Client: The target is an HTH araC/xylS-type domain-containing protein from Pseudomonadota: MIRFINCFRRRADVSPEEFRRHWSDPQFAALVERIVKATGAKRSTRNLSLQLPDINERLMQERGQEEPFDAVLEYWWDNARDLMAALGSPEGEKLLAEMRRLQESFVDFPRSRAFFTEAN

The starting nanobody, numbered sequentially along its chain, is: QVQLVESGGGLAQAGGSLRLSCAASGRIDSSIIFAWFRQPPGKEREFVAAGNFAAGSTYYADSVKGRFTISRDNAKNTVYLQMNSLKPEDTAVYYCAAIYLFGRDGDFYKNYWGQGTQVTVSS

Computed backbone of the complex, before any changes:
């Protein structure tokens, strides 16, 4: 199982409440489903970080960590071959460019992270 | 930016061989994934082969596994697709792709495509 994991931080001029409105917008959810269909992803997950300011501050102080991410989006594929095929989908590439434009208003891309994982 | 130029397409008979080349220029780093896709007549573009040459990994569609081989000549920034045991079903426009996996822009990939080269396999 291969996952693409995208961890987002909100823009400095976007409140947590405003970020959650964008995250919950039906347009965003519909675009995710179109990407899943176009790339052949097995599933996707979208999770908001819990608002835990006292706990988060303590973790930052005790562990020297930066602020937590505001949300996580995942796409799942069965194996690396299916992922390679997905990367060449012209419709998938178009939809992901559309997703980037949608996210520009509320995501801080330089402070966000994305990576692939493989299950043991 | 990355520019890709395919060559080596043409006419072949069933059972024959062709070797496609993809010359890459521009900013190329070692983490780029090179791939071949094809578009058969009247069909959507489909995956053929990919190489993550920095990791030493190659991937093939089931329909070409064992017949096609993707390889790279780092000295020439050229990627190859060796196509053996050709079948009429391999008839398509073949596209080379350079795939960058990015996290910094919020997208998980960015692709550069060549113009394509025609491969026709007659029975």
């Amino acid at each position: 199982m291969i996952r693409f994991i995208n961890c987002f931080r909100r823009r400095a001029d976007v409140s947590p409440e405003e970020f959650r409105r964008h995250w919950s917008d039906p347009q965003f959810a519909a675009l995710v489903e179109r990407i899943v269909k176009a790339t052949g992803a097995k599933r996707s997950t979208r999770n908001l970080s819990l608002q835990l300011p006292d706990i988060n501050e303590r973790l930052m102080q005790e562990r020297g960590q930066e602020e937590p991410f505001d949300a996580v989006l995942e796409y799942w594929w069965d194996n690396a071959r299916d992922l390679m095929a997905a990367l060449g989908s012209p419709e998938g590439e178009k939809l992901l460019a559309e997703m980037r434009r949608l996210q520009e208003s509320f995501v801080d891309f330089p402070r966000s992270r994305a990576f692939f994982t493989e299950a043991n | 930016q990355v520019q890709l130029v395919e060559s080596g397409g043409g006419l072949a008979q069933a059972g024959g061989s062709l070797r496609l080349s993809c010359a890459a220029s521009g900013r190329i780093d070692s983490s780029i994934i090179f791939a071949w896709f094809r578009q058969p007549p009247g069909k959507e573009r489909e995956f053929v082969a990919a190489g993550n040459f920095a990791a030493g990994s190659t991937y093939y569609a089931d329909s070409v596994k064992g017949r096609f081989t993707i390889s790279r000549d780092n000295a020439k920034n050229t990627v190859y697709l060796q196509m053996n045991s050709l079948k009429p079903e391999d008839t398509a426009v073949y596209y080379c792709a350079a795939i960058y996996l990015f996290g910094r822009d919020g997208d998980f990939y960015k692709n550069y495509w060549g113009q394509g080269t025609q491969v026709t396999v007659s029975s």

Consultant: All structures and outcomes here are computed, and none is measured.

Client: Is binding gained or reduced with D105W and Y109R in the binder's CDR3?

Consultant: Reduced, the prediction says. Originally, D105 makes a backbone hydrogen bond to target R100, while Y109 lies against target L87, E93 and L96 and hydrogen-bonds to E93's backbone. The variant cannot be placed reliably, and either substitution could be responsible. The starting design remains the current lead.

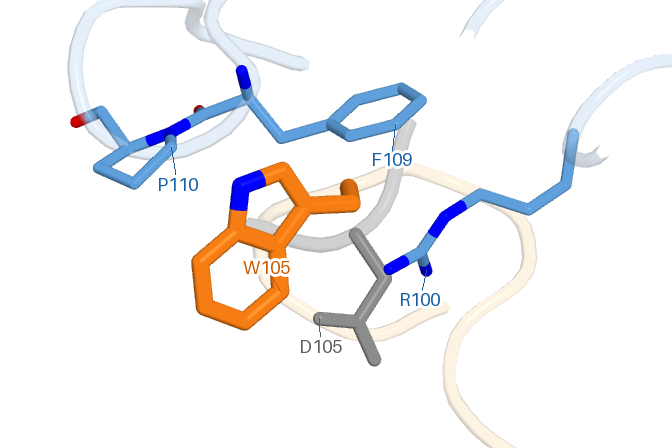
D105W near target R100, F109 and P110, with the old side chain gray, the new one orange and target residues blue. Here and below, any dashes link polar atoms that lie close in one sampled model; the description keeps to bonds found in a majority of the models.

Client: How's binding affected by L101Q in CDR3?

Consultant: Negatively, in the model. The leucine rests on target L87 and F116, and glutamine yields no dependable pose. A polar amide probably suits that oily patch poorly.

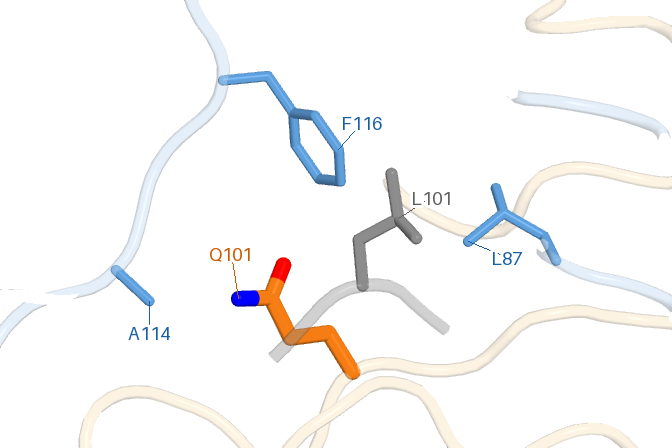
L101Q near target L87, A114 and F116.

Client: Would you classify Y59R with F108L as affinity-enhancing, affinity-reducing or neutral?

Consultant: Affinity-reducing, as predicted. Y59 in CDR2 covers target A80 and M84, and F108 in CDR3 meets target F4, W77 and L96. With both rings gone, the binder's placement is uncertain. Lost hydrophobic packing is a plausible cause, at either position.

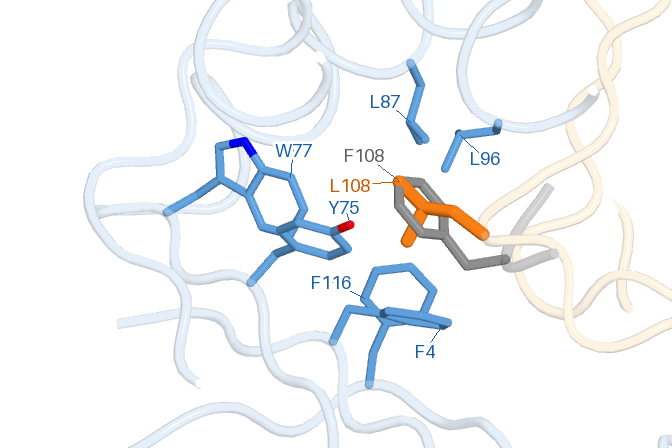
F108L near target F4, W77, L87, L96 and F116.

Client: Will N111T in CDR3 let the binder engage the target more strongly?

Consultant: Yes, more strongly by prediction, and it becomes the current lead. Threonine keeps asparagine's hydrogen bond to the backbone of target L87 but gives up its contacts with target E93. Meanwhile, binder K110 gains a salt bridge to E93 and binder F102 reaches target F4. The compact polar side chain may let its neighbors settle better.

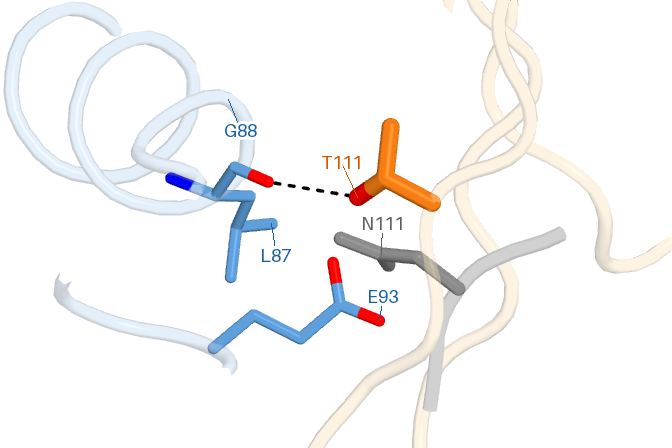
N111T near target L87, G88 and E93.

Client: Any binding penalty from F102Y and T111L, both in CDR3?

Consultant: Yes, a predicted penalty. F102 sits against target F4 and F116, whereas tyrosine holds no steady contact. Leucine at 111 touches target E93, but its side chain cannot hydrogen-bond, and threonine's bond to target L87 disappears. Binder K110 also loses its salt bridge. Either substitution could account for the decline.

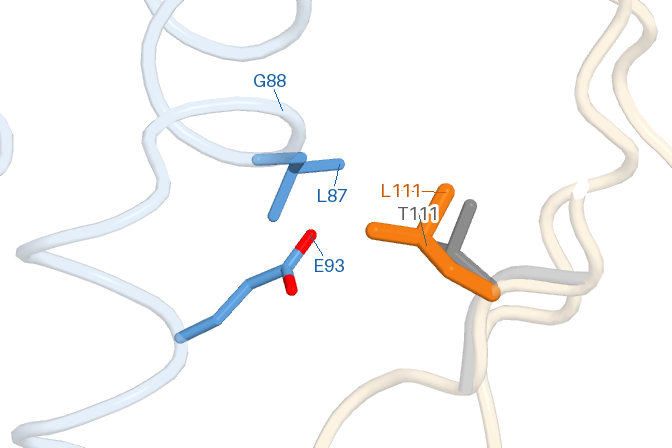
T111L near target L87, G88 and E93, with the old binder laid onto the new pose.

Client: Could you tell me whether A50I with I99L improves affinity?

Consultant: No, predicted affinity drops sharply, and no trustworthy pose emerges. In the current lead, A50 in CDR2 touches target M84 and I99 in CDR3 touches target L87. Both replacements are hydrophobic too, so extra bulk at 50 or altered branching at 99 may spoil a close fit.

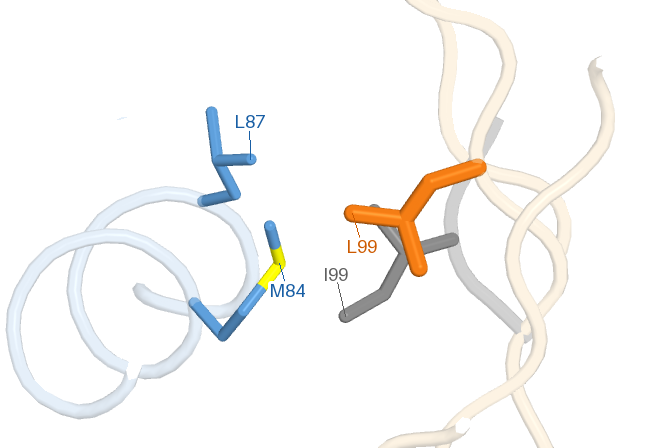
I99L near target M84 and L87.

Client: Is binding gained or reduced with L101W?

Consultant: Reduced, in the model. In the current lead, leucine contacts only target L87. Tryptophan adds target F116, but binder F102 loses its own hold on that residue. The large ring may be competing with its neighbor.

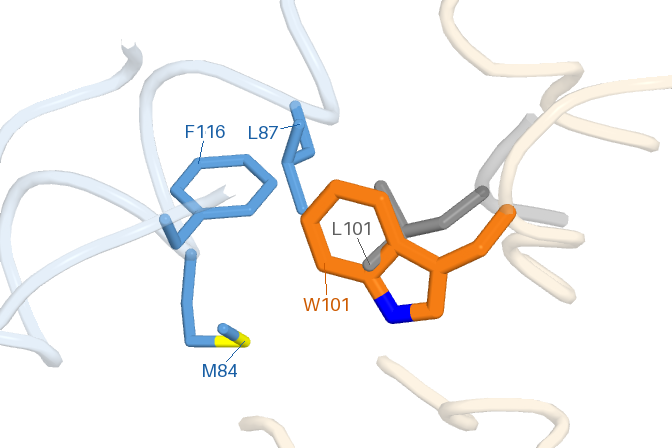
L101W near target M84, L87 and F116.

Client: How's binding affected by Y109R alone?

Consultant: Very negatively, by prediction, with no reliable pose. The current lead's tyrosine hydrogen-bonds to the backbone of target A86, S89 and E93 while pressing against L87, E93 and L96. A flexible, charged arginine apparently cannot replace that combination of ring and hydrogen bonds, even with acidic E93 nearby.

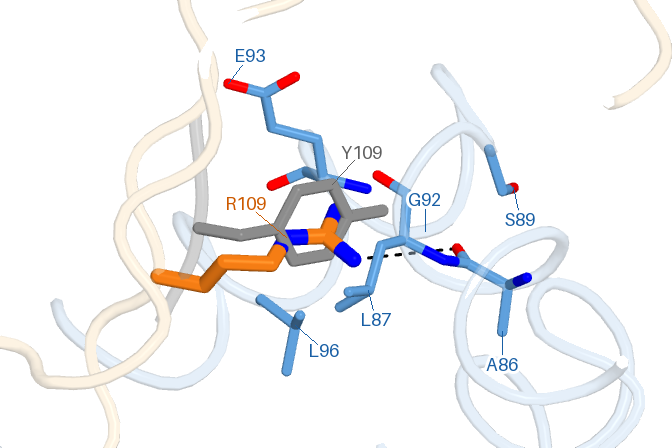
Y109R near target A86, L87, S89, E93 and L96.

Client: How would you classify F102P with Y109N?

Consultant: Strongly affinity-reducing in the model, which finds no convincing placement. The pair removes the ring lying on target F4 and F116 along with the tyrosine anchored around target L87 and E93. Proline also constrains the loop's backbone, and these effects can't be separated.

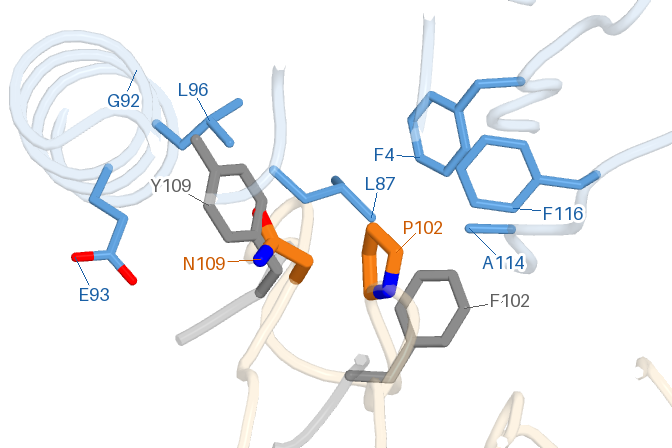
Y109N and F102P near target F4, L87, E93, L96 and F116.

Client: Will Y59M with F108W let the binder engage more strongly?

Consultant: No, about as strongly, the model suggests, so the current lead stays. Methionine keeps tyrosine's contacts with target A80, R81 and M84, and tryptophan keeps phenylalanine's with target F4, L87, L96 and F116. Both sites seem to accept another sizable hydrophobic side chain.

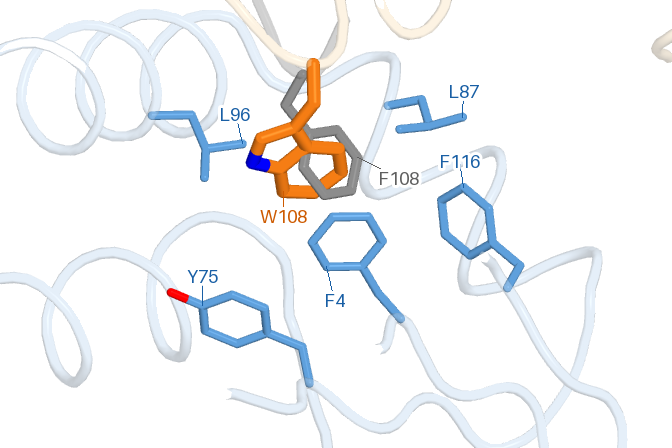
F108W near target F4, Y75, L87, L96 and F116.

Client: Any penalty from G106S and Y109Q in CDR3?

Consultant: Yes, a computed penalty. Glycine's backbone hydrogen bond to target R100 gives way to a glancing touch from serine. Glutamine contacts target L87 and bonds to its backbone, but loses tyrosine's links to target A86, S89, E93 and L96. Either loss could matter.

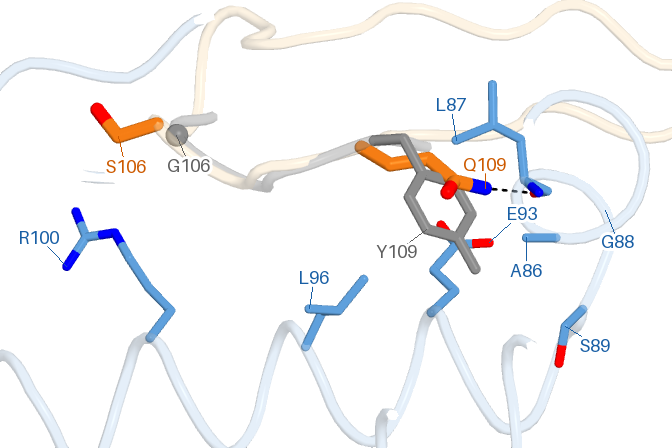
Y109Q and G106S near target A86, L87, S89, E93, L96 and R100.

Client: Does I33L with L101V improve affinity?

Consultant: No, modelled affinity drops. Position 33 in CDR1 touches target M84 with either side chain. Valine at 101 trades target L87 for F116, and binder F108 loses F116. Valine may be too short to span the patch, though I33L could also contribute.

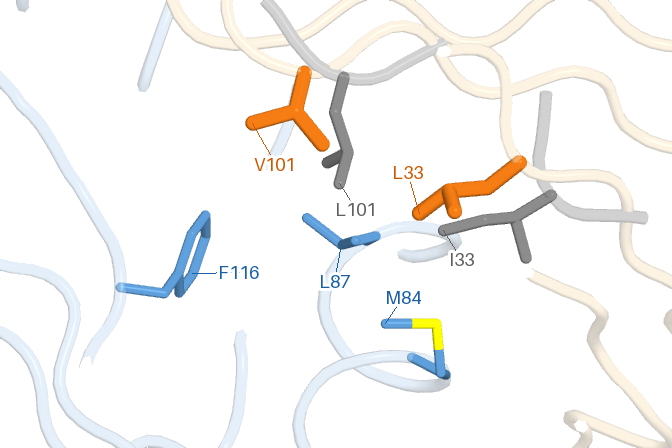
L101V and I33L near target M84, L87 and F116.

Client: Is binding gained or reduced with A54G in CDR2 and L101M?

Consultant: Gained, by a large predicted margin, making this the current lead. Methionine reaches both target L87 and F116, where leucine reaches only L87. Position 54 has no steady contact either way, but neighboring binder F53 now settles onto target L83, M84 and F116. Glycine may free CDR2 to shift, and flexible methionine may fit without crowding, but neither can be credited alone.

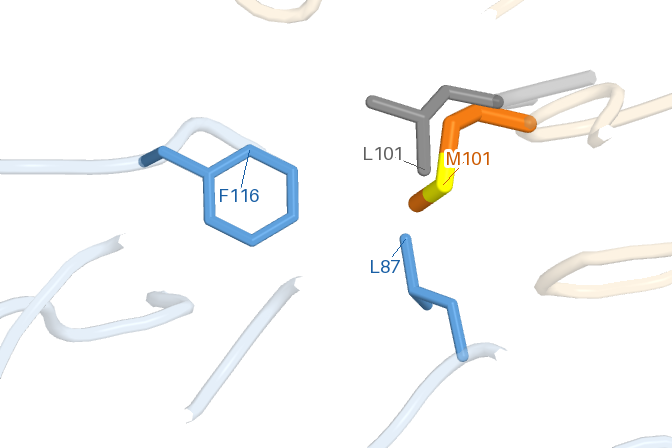
L101M near target L87 and F116.

Client: How's binding affected by Y100E and R104P in CDR3?

Consultant: Positively, in the prediction, so both carry forward into the current lead. Neither position steadily touches the target before or after. Binder D107 gains contact with target A97, and binder K110 swaps its salt bridge to target E93 for simple packing. These contacts don't readily explain the gain.

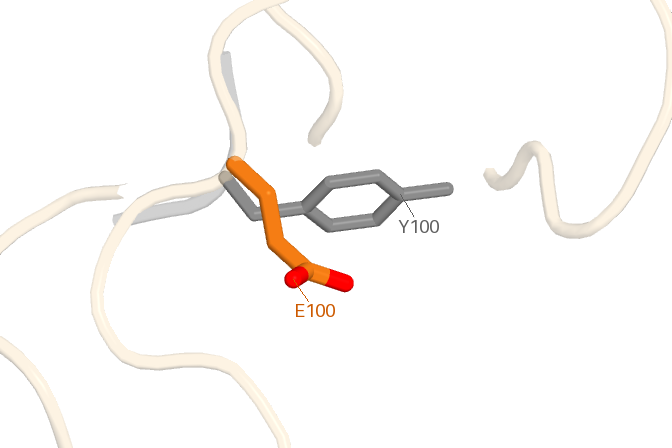
Y100E, with no target residue close enough to be drawn.

Client: How would you classify M101F with D107Y?

Consultant: Affinity-reducing, as modelled. Phenylalanine keeps target L87 and F116 and adds M84, but binder Y59 loses M84 and binder Y109 loses its bond to target A86. Tyrosine at 107 drops aspartate's contact with target A97. A rigid ring at 101 may again disturb other contacts, although D107Y could be the cause.

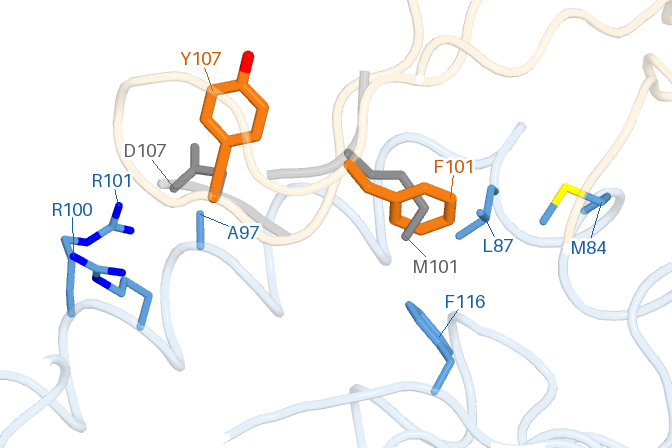
M101F and D107Y near target M84, L87, A97, R100 and F116.

Client: Will D105S let the binder engage more strongly?

Consultant: No, about as strongly by prediction, so the current lead stands. The hydrogen bond to target R100 survives, and binder K110 regains its salt bridge to target E93. The bond at 105 uses the binder's backbone, which probably explains why serine serves equally well.

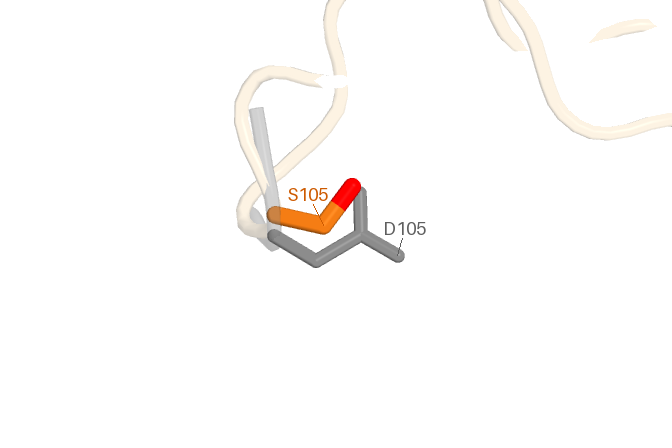
D105S, with no target residue close enough to be drawn.

Client: Which design is best overall?

Consultant: The one carrying A54G, Y100E, L101M, R104P and N111T, which has a confidently modelled interface and is predicted to bind far better than the start: QVQLVESGGGLAQAGGSLRLSCAASGRIDSSIIFAWFRQPPGKEREFVAAGNFGAGSTYYADSVKGRFTISRDNAKNTVYLQMNSLKPEDTAVYYCAAIEMFGPDGDFYKTYWGQGTQVTVSS

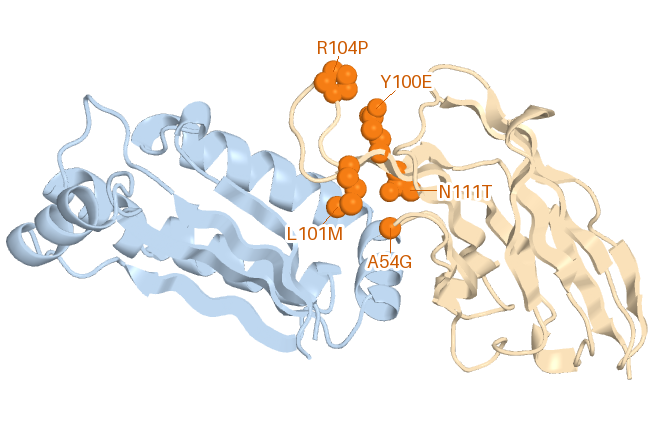
The final complex, with the target pale blue, the binder pale orange and side chains that differ from the start as orange spheres.

Client: What does this target want from a binder?

Consultant: The predictions favor close hydrophobic cover of the target's helical M84 and L87 and its strand residues F4 and F116. Binder I33, F47, A50, F53 and Y59 surround M84, while I99 and a flexible M101 meet L87, and F102 and F108 cover F4 and F116. Methionine at 59 and tryptophan at 108 appear acceptable together.

They also favor tyrosine at binder 109, for packing and bonds to the target's backbone, and a small hydrogen-bonding threonine at 111. Around the edge, framework F37 and W113 rest on target G88, and D62 pairs with target R81. Glycine at 54, glutamate at 100 and proline at 104 accompany gains without steady contacts of their own.

The predictions disfavor arginine at 109 and glutamine or tryptophan at 101. Other replacements at 109, changes to F102 and reshaping at 50 or 99 also look risky, though that evidence comes only from paired substitutions.